Trying replacements in a nanobody against RPAP2

The target is the RNA polymerase II subunit B1 CTD phosphatase RPAP2 homolog from Pichia kudriavzevii.

Target sequence: MTTVTVDDFKRLIHPLETHPLLTPKEANNLTYQIIELLMDKPCTSQLLQLLARYLTPQAYDALVEERIINHHCGYPLCPYSSSSIHDGEVNTVAKRLNMRAYYKTRYCSKRHYQCSEVFKRQLNSDALFMRVDLDREWFTEGSIENGIVLLEEEEGVVKSLNGLTID

Starting nanobody, numbered sequentially along its chain: QVQLVESGGGLVQAGGSLRLSCAASGFTFSDYVMAWYRQAPGKEREWVAAIKPGGDSAKYADSVKGRFTISRDNAKNTVYLQMNSLKPEDTAVYYCYVALNSYYWGQGTQVTVSA

Backbone model:
């Protein structure tokens, strides 16, 4: 199983580097390419944090669905795959109530369902072609702070700041 | 037909100010991000600033932060660049830009900042 890195994503966006603004067509194509890149492979945490600049909540949901269709845990950091993860009927009531029936066939664990939802909640709803913050300087420490918190890497900080407990 | 027409360039002494305008037509102006680029002699064209369709958020290149302000008037289909505390390094042709079904550029307006 090959883990997708920031360098893999850089090769994907290289043709677009001359223009920080995307046309609507380029934005749609880039969204499709991100999904194709990650639908059956895990990615690094650095890449997932960077992708928050390029994903809407709707595009993220599409990525999660494509991962599930390919029998992978819906959370993009996770390498787990099994036939027990599969595309089935969506139970919107179970989703709202955070019930085991919703996440059992979509994620390897409740933990990764929660990690996925924490990531998704931080996404900007602006259409990709309307974004002005597609910064190529992410990789230098002093250029831009991403600000995206990944639950599994920031668990202690999240707990100490607001006392939130995720079961 | 998409048209972008810049105006407001000129010669100004260091420390001075200029306000550039870009009149846009041929597309639904209020739906798109608008941007300014500039190109100094012998250099590649570089991004300067961009502003969201609603005008509520903007982003700037580090070299102009705090000195330049991009704004827009959607009723007039016009985007502006207010340039304050100008430096000789700001000397360039300034271009208005939009990404629609293709990339569209204005003709450019010359800004020259003398020492």
């Amino acid at each position: 199983m090959t883990t997708v890195t920031v360098d893999d994503f850089k090769r994907l966006i290289h043709p677009l580097e001359t223009h920080p603004l995307l046309t609507p067509k380029e934005a749609n194509n880039l969204t499709y390419q991100i999904i194709e890149l990650l639908m059956d492979k895990p990615c690094t945490s650095q890449l997932l944090q960077l992708l928050a600049r390029y994903l809407t909540p709707q595009a993220y949901d599409a990525l999660v669905e494509e991962r599930i269709i390919n029998h992978h845990c819906g959370y993009p950091l996770c390498p787990y795959s099994s036939s027990s993860i599969h595309d089935g009927e969506v139970n919107t009531v179970a989703k709202r109530l955070n019930m085991r029936a919703y996440y059992k066939t979509r994620y390897c664990s409740k933990r990764h369902y929660q990690c996925s939802e924490v990531f998704k909640r931080q996404l900007n709803s602006d259409a990709l072609f309307m974004r002005v913050d597609l910064d190529r300087e992410w990789f230098t420490e002093g250029s831009i702070e991403n600000g995206i918190v990944l639950l599994e890497e920031e668990e202690g900080v999240v707990k100490s700041l607001n006392g939130l407990t995720i079961d | 037909q998409v048209q972008l027409v810049e105006s407001g360039g000129g010669l100004v002494q260091a420390g001075g100010s200029l306000r550039l305008s870009c009149a846009a037509s041929g597309f639904t102006f209020s739906d798109y991000v608008m941007a300014w680029y500039r190109q100094a002699p012998g250099k590649e064209r570089e991004w300067v600033a961009a502003i969201k369709p609603g005008g509520d958020s903007a982003k700037y290149a580090d070299s102009v932060k705090g000195r330049f302000t991009i704004s827009r008037d959607n009723a007039k289909n016009t985007v502006y660049l207010q340039m304050n505390s100008l430096k000789p390094e700001d000397t360039a042709v300034y271009y208005c830009y939009v990404a629609l079904n293709s990339y569209y550029w204005g003709q450019g307006t010359q800004v020259t900042v003398s020492a």

All structures and binding outcomes here are computed predictions, and none has been measured.

We begin with I51M and K59H in the binder's CDR2. The starting design has no reliable placement on the target, so neither old residue has contacts to describe. With these replacements, predicted affinity falls. The mutant has no reliable placement either, and the start remains the running best.

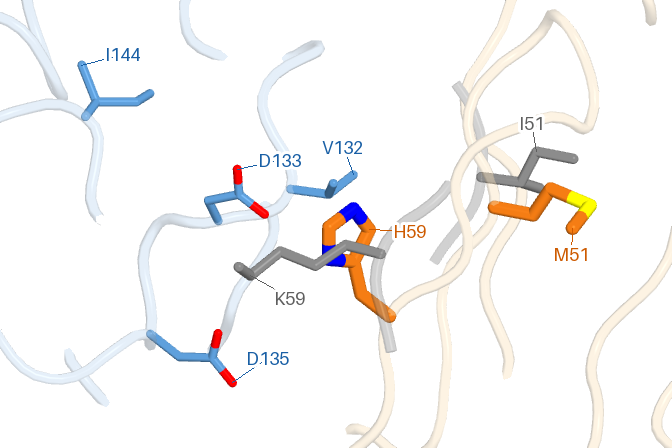
I51M and K59H near target V132, D133 and D135, with old side chains gray, new ones orange and target residues blue. In every panel, a dashed line is a polar contact in that particular model; the text follows the consensus of the predictions, so the two can differ.

If you make A99I in CDR3, again with no defined contacts to start from, predicted binding goes down. The binding mode stays uncertain, so no contact explains why the larger, branched side chain does worse.

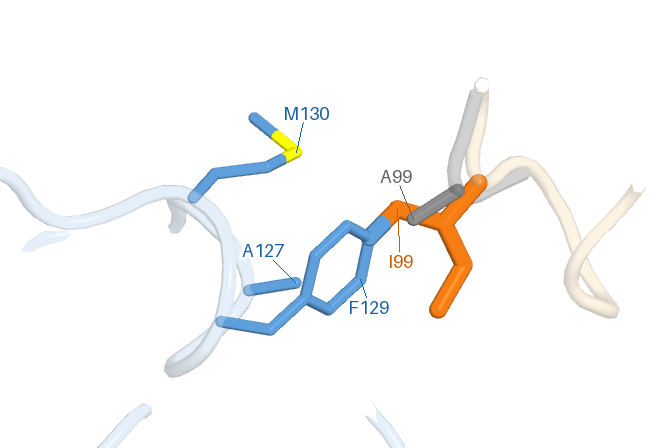
A99I with target A127, F129 and M130, the old binder laid onto the new pose.

K52R and K59L change two CDR2 lysines whose partners are likewise undefined. Once they are made, the modelled interaction is undermined. The binder still finds no convincing position, and the two effects cannot be separated.

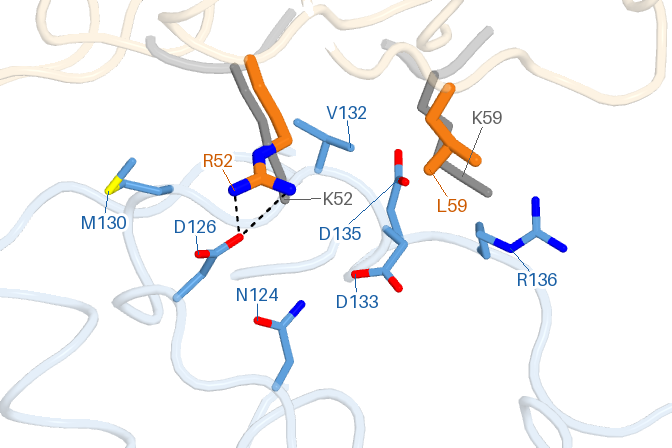
K52R and K59L with target D126, M130, V132 and D135.

K52S shortens the first of those lysines and removes its charge. Predicted affinity rises, and the mutant becomes the running best. The binder now takes a defined position, with S52 just brushing the target's M130 and V132. A long, charged side chain probably fits poorly beside these hydrophobic residues, while a small one lets the loop approach.

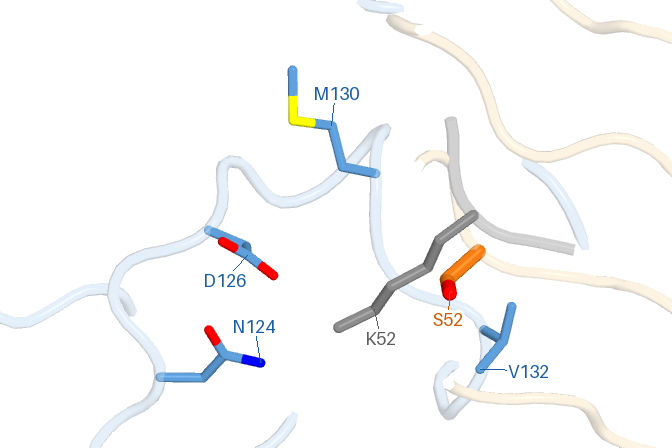
K52S with target N124, D126, M130 and V132.

The next mutant combines K59Y and A99L. Binder K59 lies against target V132 and D135, and binder A99 against target L21 and T23. If you make both replacements, predicted binding goes down sharply, and the defined binding mode is lost. Tyrosine removes a positive charge beside an aspartate, and leucine may crowd a spot suited to alanine. Either could be responsible.

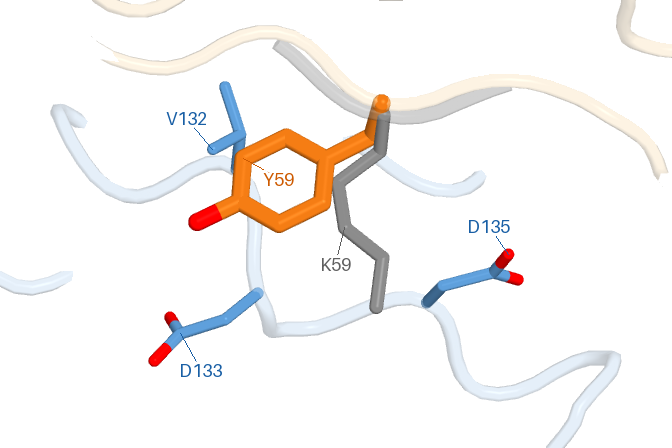
K59Y with target V132, D133 and D135, the mutant laid onto the earlier design's pose.

Now take V33P in CDR1 with N101D in CDR3. Binder V33 rests on target L21, M130, R131 and V132, while binder N101 only grazes target T23. Once both are made, the predicted interaction is strengthened, and both are carried forward. P33 sits against the target's L21, F129 and M130, and D101 has no lasting contact. The gain comes even though binder W47 leaves target D135 and binder W105 leaves target H19. Proline's compact, rigid ring may suit this hydrophobic patch, but neither replacement is tested alone.

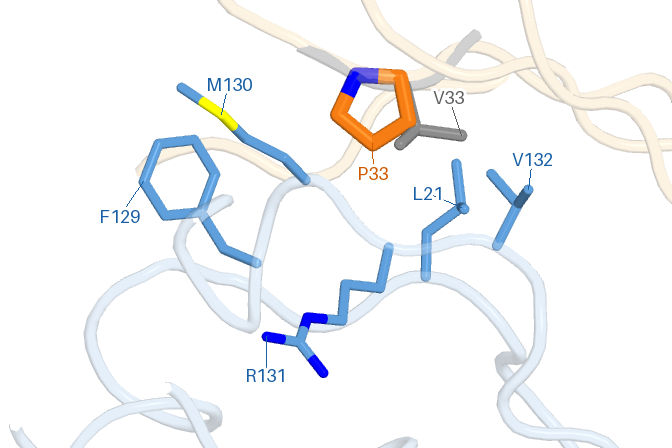
V33P with target L21, F129, M130, R131 and V132.

S52M and L100F enlarge two lightly engaged binder residues, S52 beside target M130 and V132, and L100 beside target T23 and P24. With this pair, predicted affinity falls. M52 reaches the target's D126 and V132, binder A99 picks up target L22, and F100 stays as peripheral as the leucine. Added contact is evidently no guarantee of improvement. The result fits a preference for a small residue at binder position 52, though F100 may contribute.

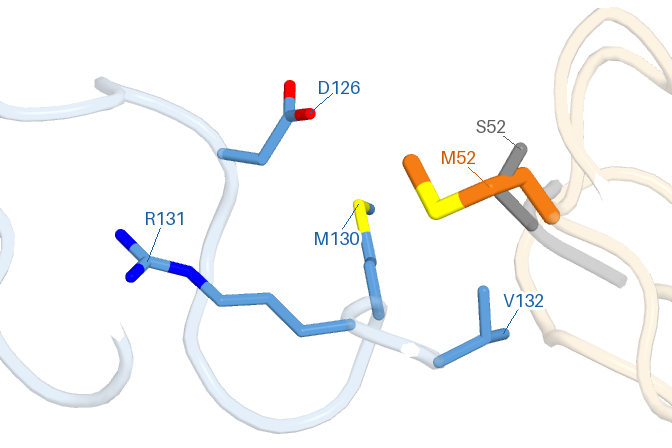
S52M with target D126, M130, R131 and V132.

Y103E replaces a CDR3 tyrosine that lies against target H19, T23 and E26 and hydrogen bonds to E26. If you make it, predicted binding goes down steeply. The glutamate touches and hydrogen bonds to the target's H19, but it loses T23 and brings a negative charge close to E26. Repulsion and the loss of the ring and its hydrogen bond probably outweigh the new bond.

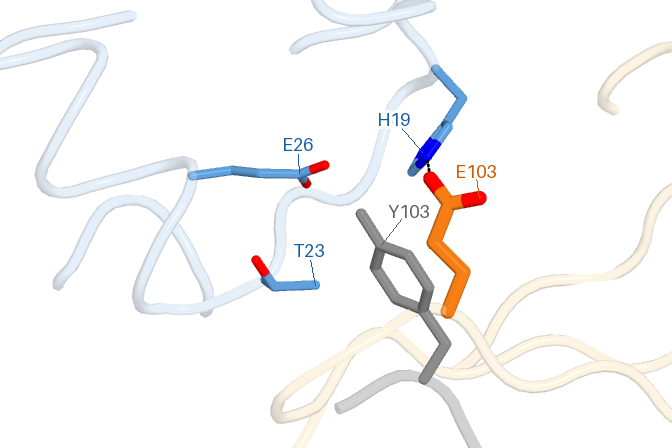
Y103E with target H19, T23 and E26.

I51T and L100N put polar residues at two marginal binder positions, where I51 skims target V132 and L100 skims target T23 and P24. Once they are made, the modelled interaction is undermined. The new residues keep the same faint contacts, but binder Y97 loses its packing on target H19. That may reflect a small shift in CDR3, although it cannot be traced to either replacement.

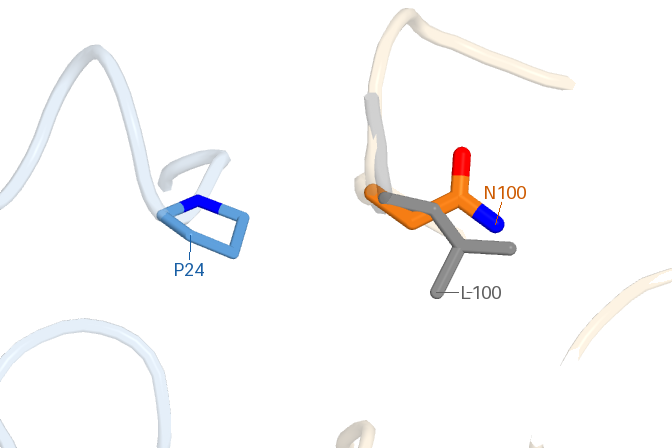
L100N with target P24.

K59F and Y103D alter two well-connected binder residues. K59 packs against target V132 and forms a salt bridge with target D135, though it also lies near the like charge of target R53. Y103 contacts target H19, T23 and E26, with its hydrogen bond to E26. With both replaced, predicted affinity falls sharply, and the binder no longer has a reliable placement. Phenylalanine cannot form the salt bridge, and aspartate would bring another acid toward E26, so both plausibly hurt.

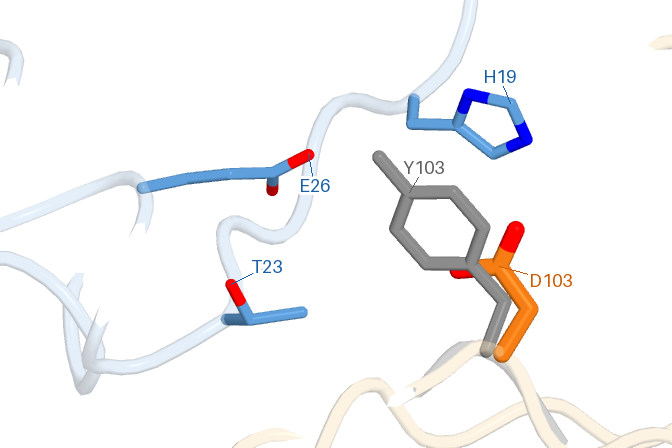
Y103D with target H19, T23 and E26, the mutant laid onto the earlier design's pose.

Y97L changes a CDR3 tyrosine that rests on target H19 and L21. If you make it, predicted binding stays about where it was, and the running best keeps its tyrosine. L97 holds on to the target's L21 but lets go of H19, while binder Y103 gains a hydrogen bond to the backbone of target L21. These changes may offset each other, and the aromatic ring seems dispensable here.

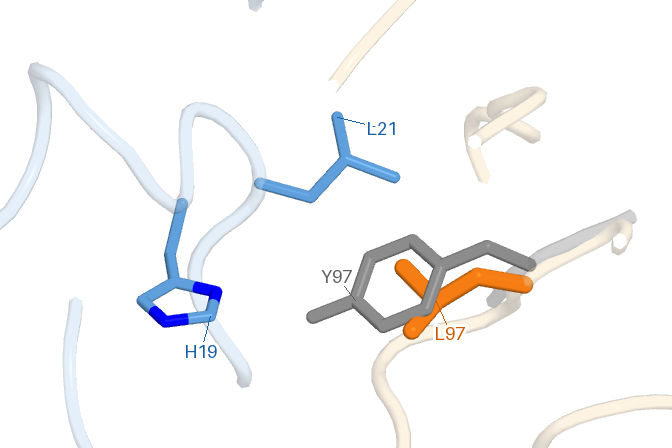
Y97L with target H19 and L21.

A58S and L100I are conservative replacements. Binder A58, in CDR2, has no persistent contact, and binder L100 only brushes target T23 and P24. Once they are made, the predicted interaction is weakened. S58 and I100 behave much like the residues they replace, so the contacts do not explain the loss. Each of the three mutants lacking L100 does worse, but each also carries a second replacement.

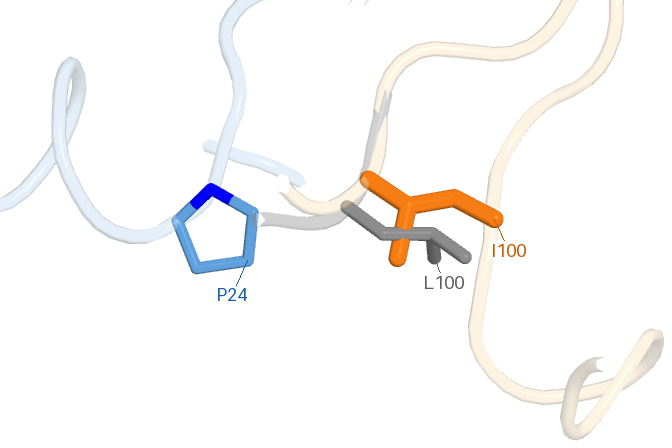
L100I with target P24.

Next come D31I in CDR1 and Y97T in CDR3. Binder D31 grazes target F129 and M130, and binder Y97 lies against target H19 and L21. With this pair, predicted affinity rises, and the mutant becomes the running best. T97 gives up the ring's packing and hydrogen bonds to the target's H19. I31 touches F129 and M130 as lightly as before, but it is a nonpolar neighbor for them where there was a charge. Either change, or both, could account for the gain.

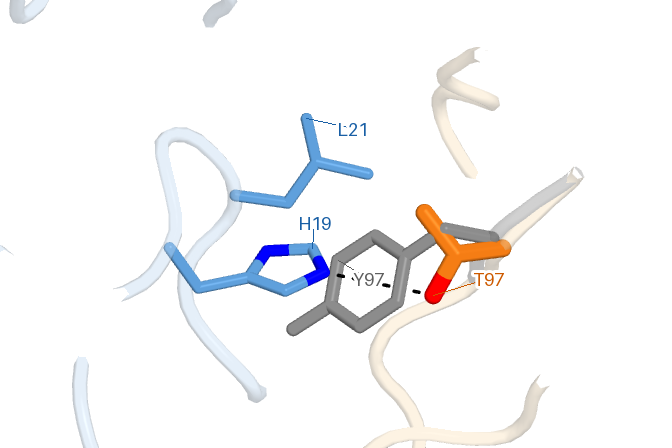
Y97T with target H19 and L21.

If you make A58T, at a binder position with no regular partner on the target, predicted binding stays roughly put. T58 just reaches the target's V132, a contact apparently too slight to matter. The running best keeps its alanine.

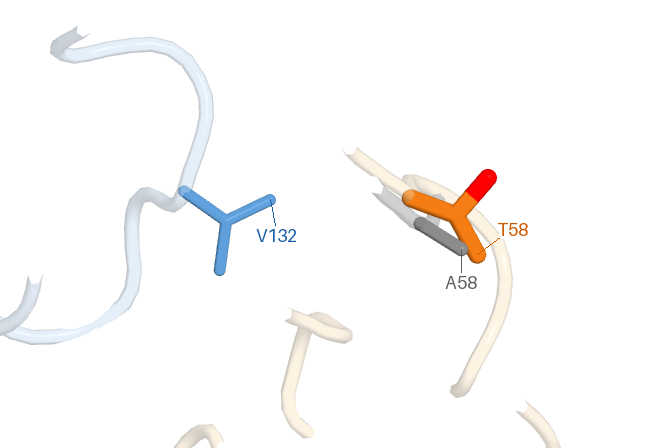
A58T with target V132.

Y103R puts a positive charge in place of the binder tyrosine that rests on target H19 and T23 and hydrogen bonds to target E26. Once it is made, the modelled interaction is severely undermined, and no dependable binding mode remains. Arginine might seem a natural partner for E26, yet it does very poorly, as glutamate does. The site probably needs tyrosine's flat ring and well-placed hydroxyl more than a charge of either sign.

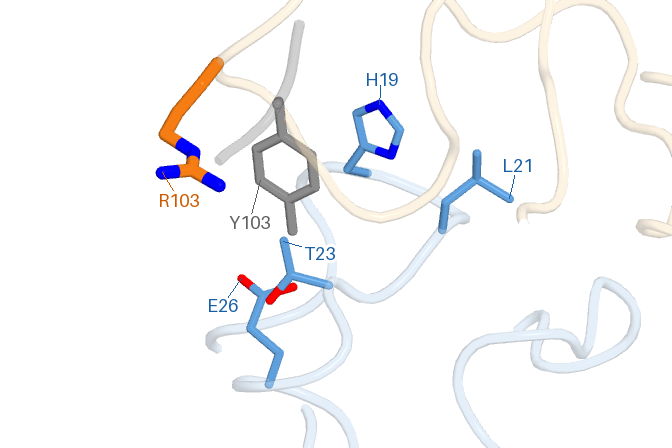
Y103R with target H19, L21, T23 and E26, the mutant laid onto the earlier design's pose.

P53F replaces a CDR2 proline that sits against target M130. With it, predicted affinity falls. F53 keeps M130 and extends to target D126, and binder P33 gains target V132, so lost contact is not the explanation. Proline may help shape the loop, and a nonpolar ring may be a poor neighbor for an aspartate.

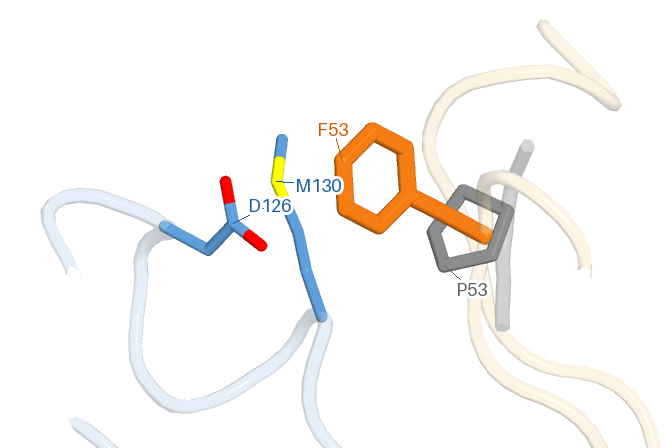
P53F with target D126 and M130.

A50F enlarges a CDR2 alanine that packs against target V132. If you make it, predicted binding goes down a long way. F50 touches the target's L21 as well as V132, but binder K59 loses its contact with target D133. The ring probably takes up more room than is available and nudges the surfaces out of their close fit.

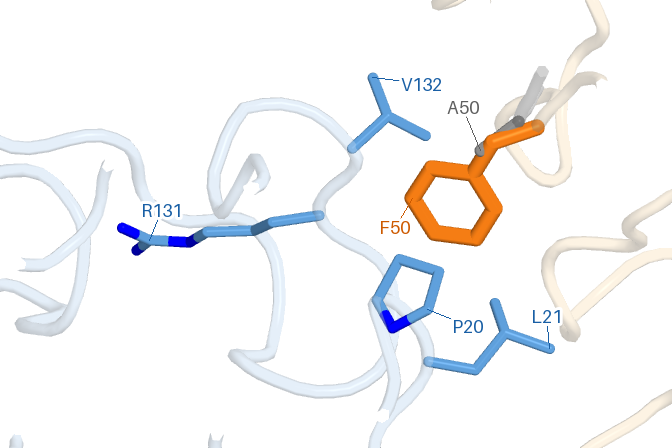
A50F with target P20, L21, R131 and V132.

The best design overall carries D31I, V33P, K52S, Y97T and N101D. It is predicted to bind far better than the start, and its modelled interface is moderately confident.

Final sequence: QVQLVESGGGLVQAGGSLRLSCAASGFTFSIYPMAWYRQAPGKEREWVAAISPGGDSAKYADSVKGRFTISRDNAKNTVYLQMNSLKPEDTAVYYCTVALDSYYWGQGTQVTVSA

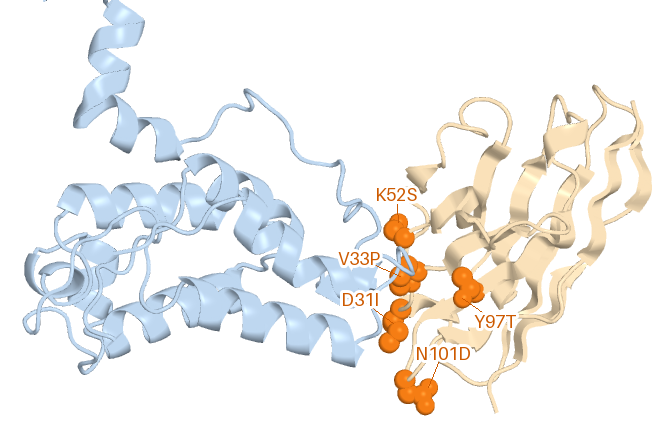
The whole final complex, with the target pale blue, the binder pale orange and the side chains that differ from the start as orange spheres.

The predictions favor a binder that covers two stretches of the target, H19 to E26 and F129 to D135. On the first, they favor tyrosine at binder position 103, packing on target H19 and T23 and hydrogen bonding to E26, and a small alanine at 99 against target L21 and T23. Binder position 97 is more tolerant, and the best design uses threonine there to hydrogen bond to target H19. Binder A35 adds packing on target L21, while the framework supplies Y37 and W47 against target P20 and W105 against target H19.

On the second stretch, the predictions favor compact side chains close to the hydrophobic surface. Binder P33 spans target L21, F129 and M130, with Y32 alongside on F129. Binder P53 meets target M130, binder A50 meets target V132, and serine keeps binder position 52 small. Lysine at binder position 59 provides a salt bridge to target D135, and every mutant lacking it does worse, although it is never replaced alone. The predictions argue against a charge at binder position 103, a long side chain at 52, and added bulk at 50, 53 or 99, even where the larger residue touches more of the target.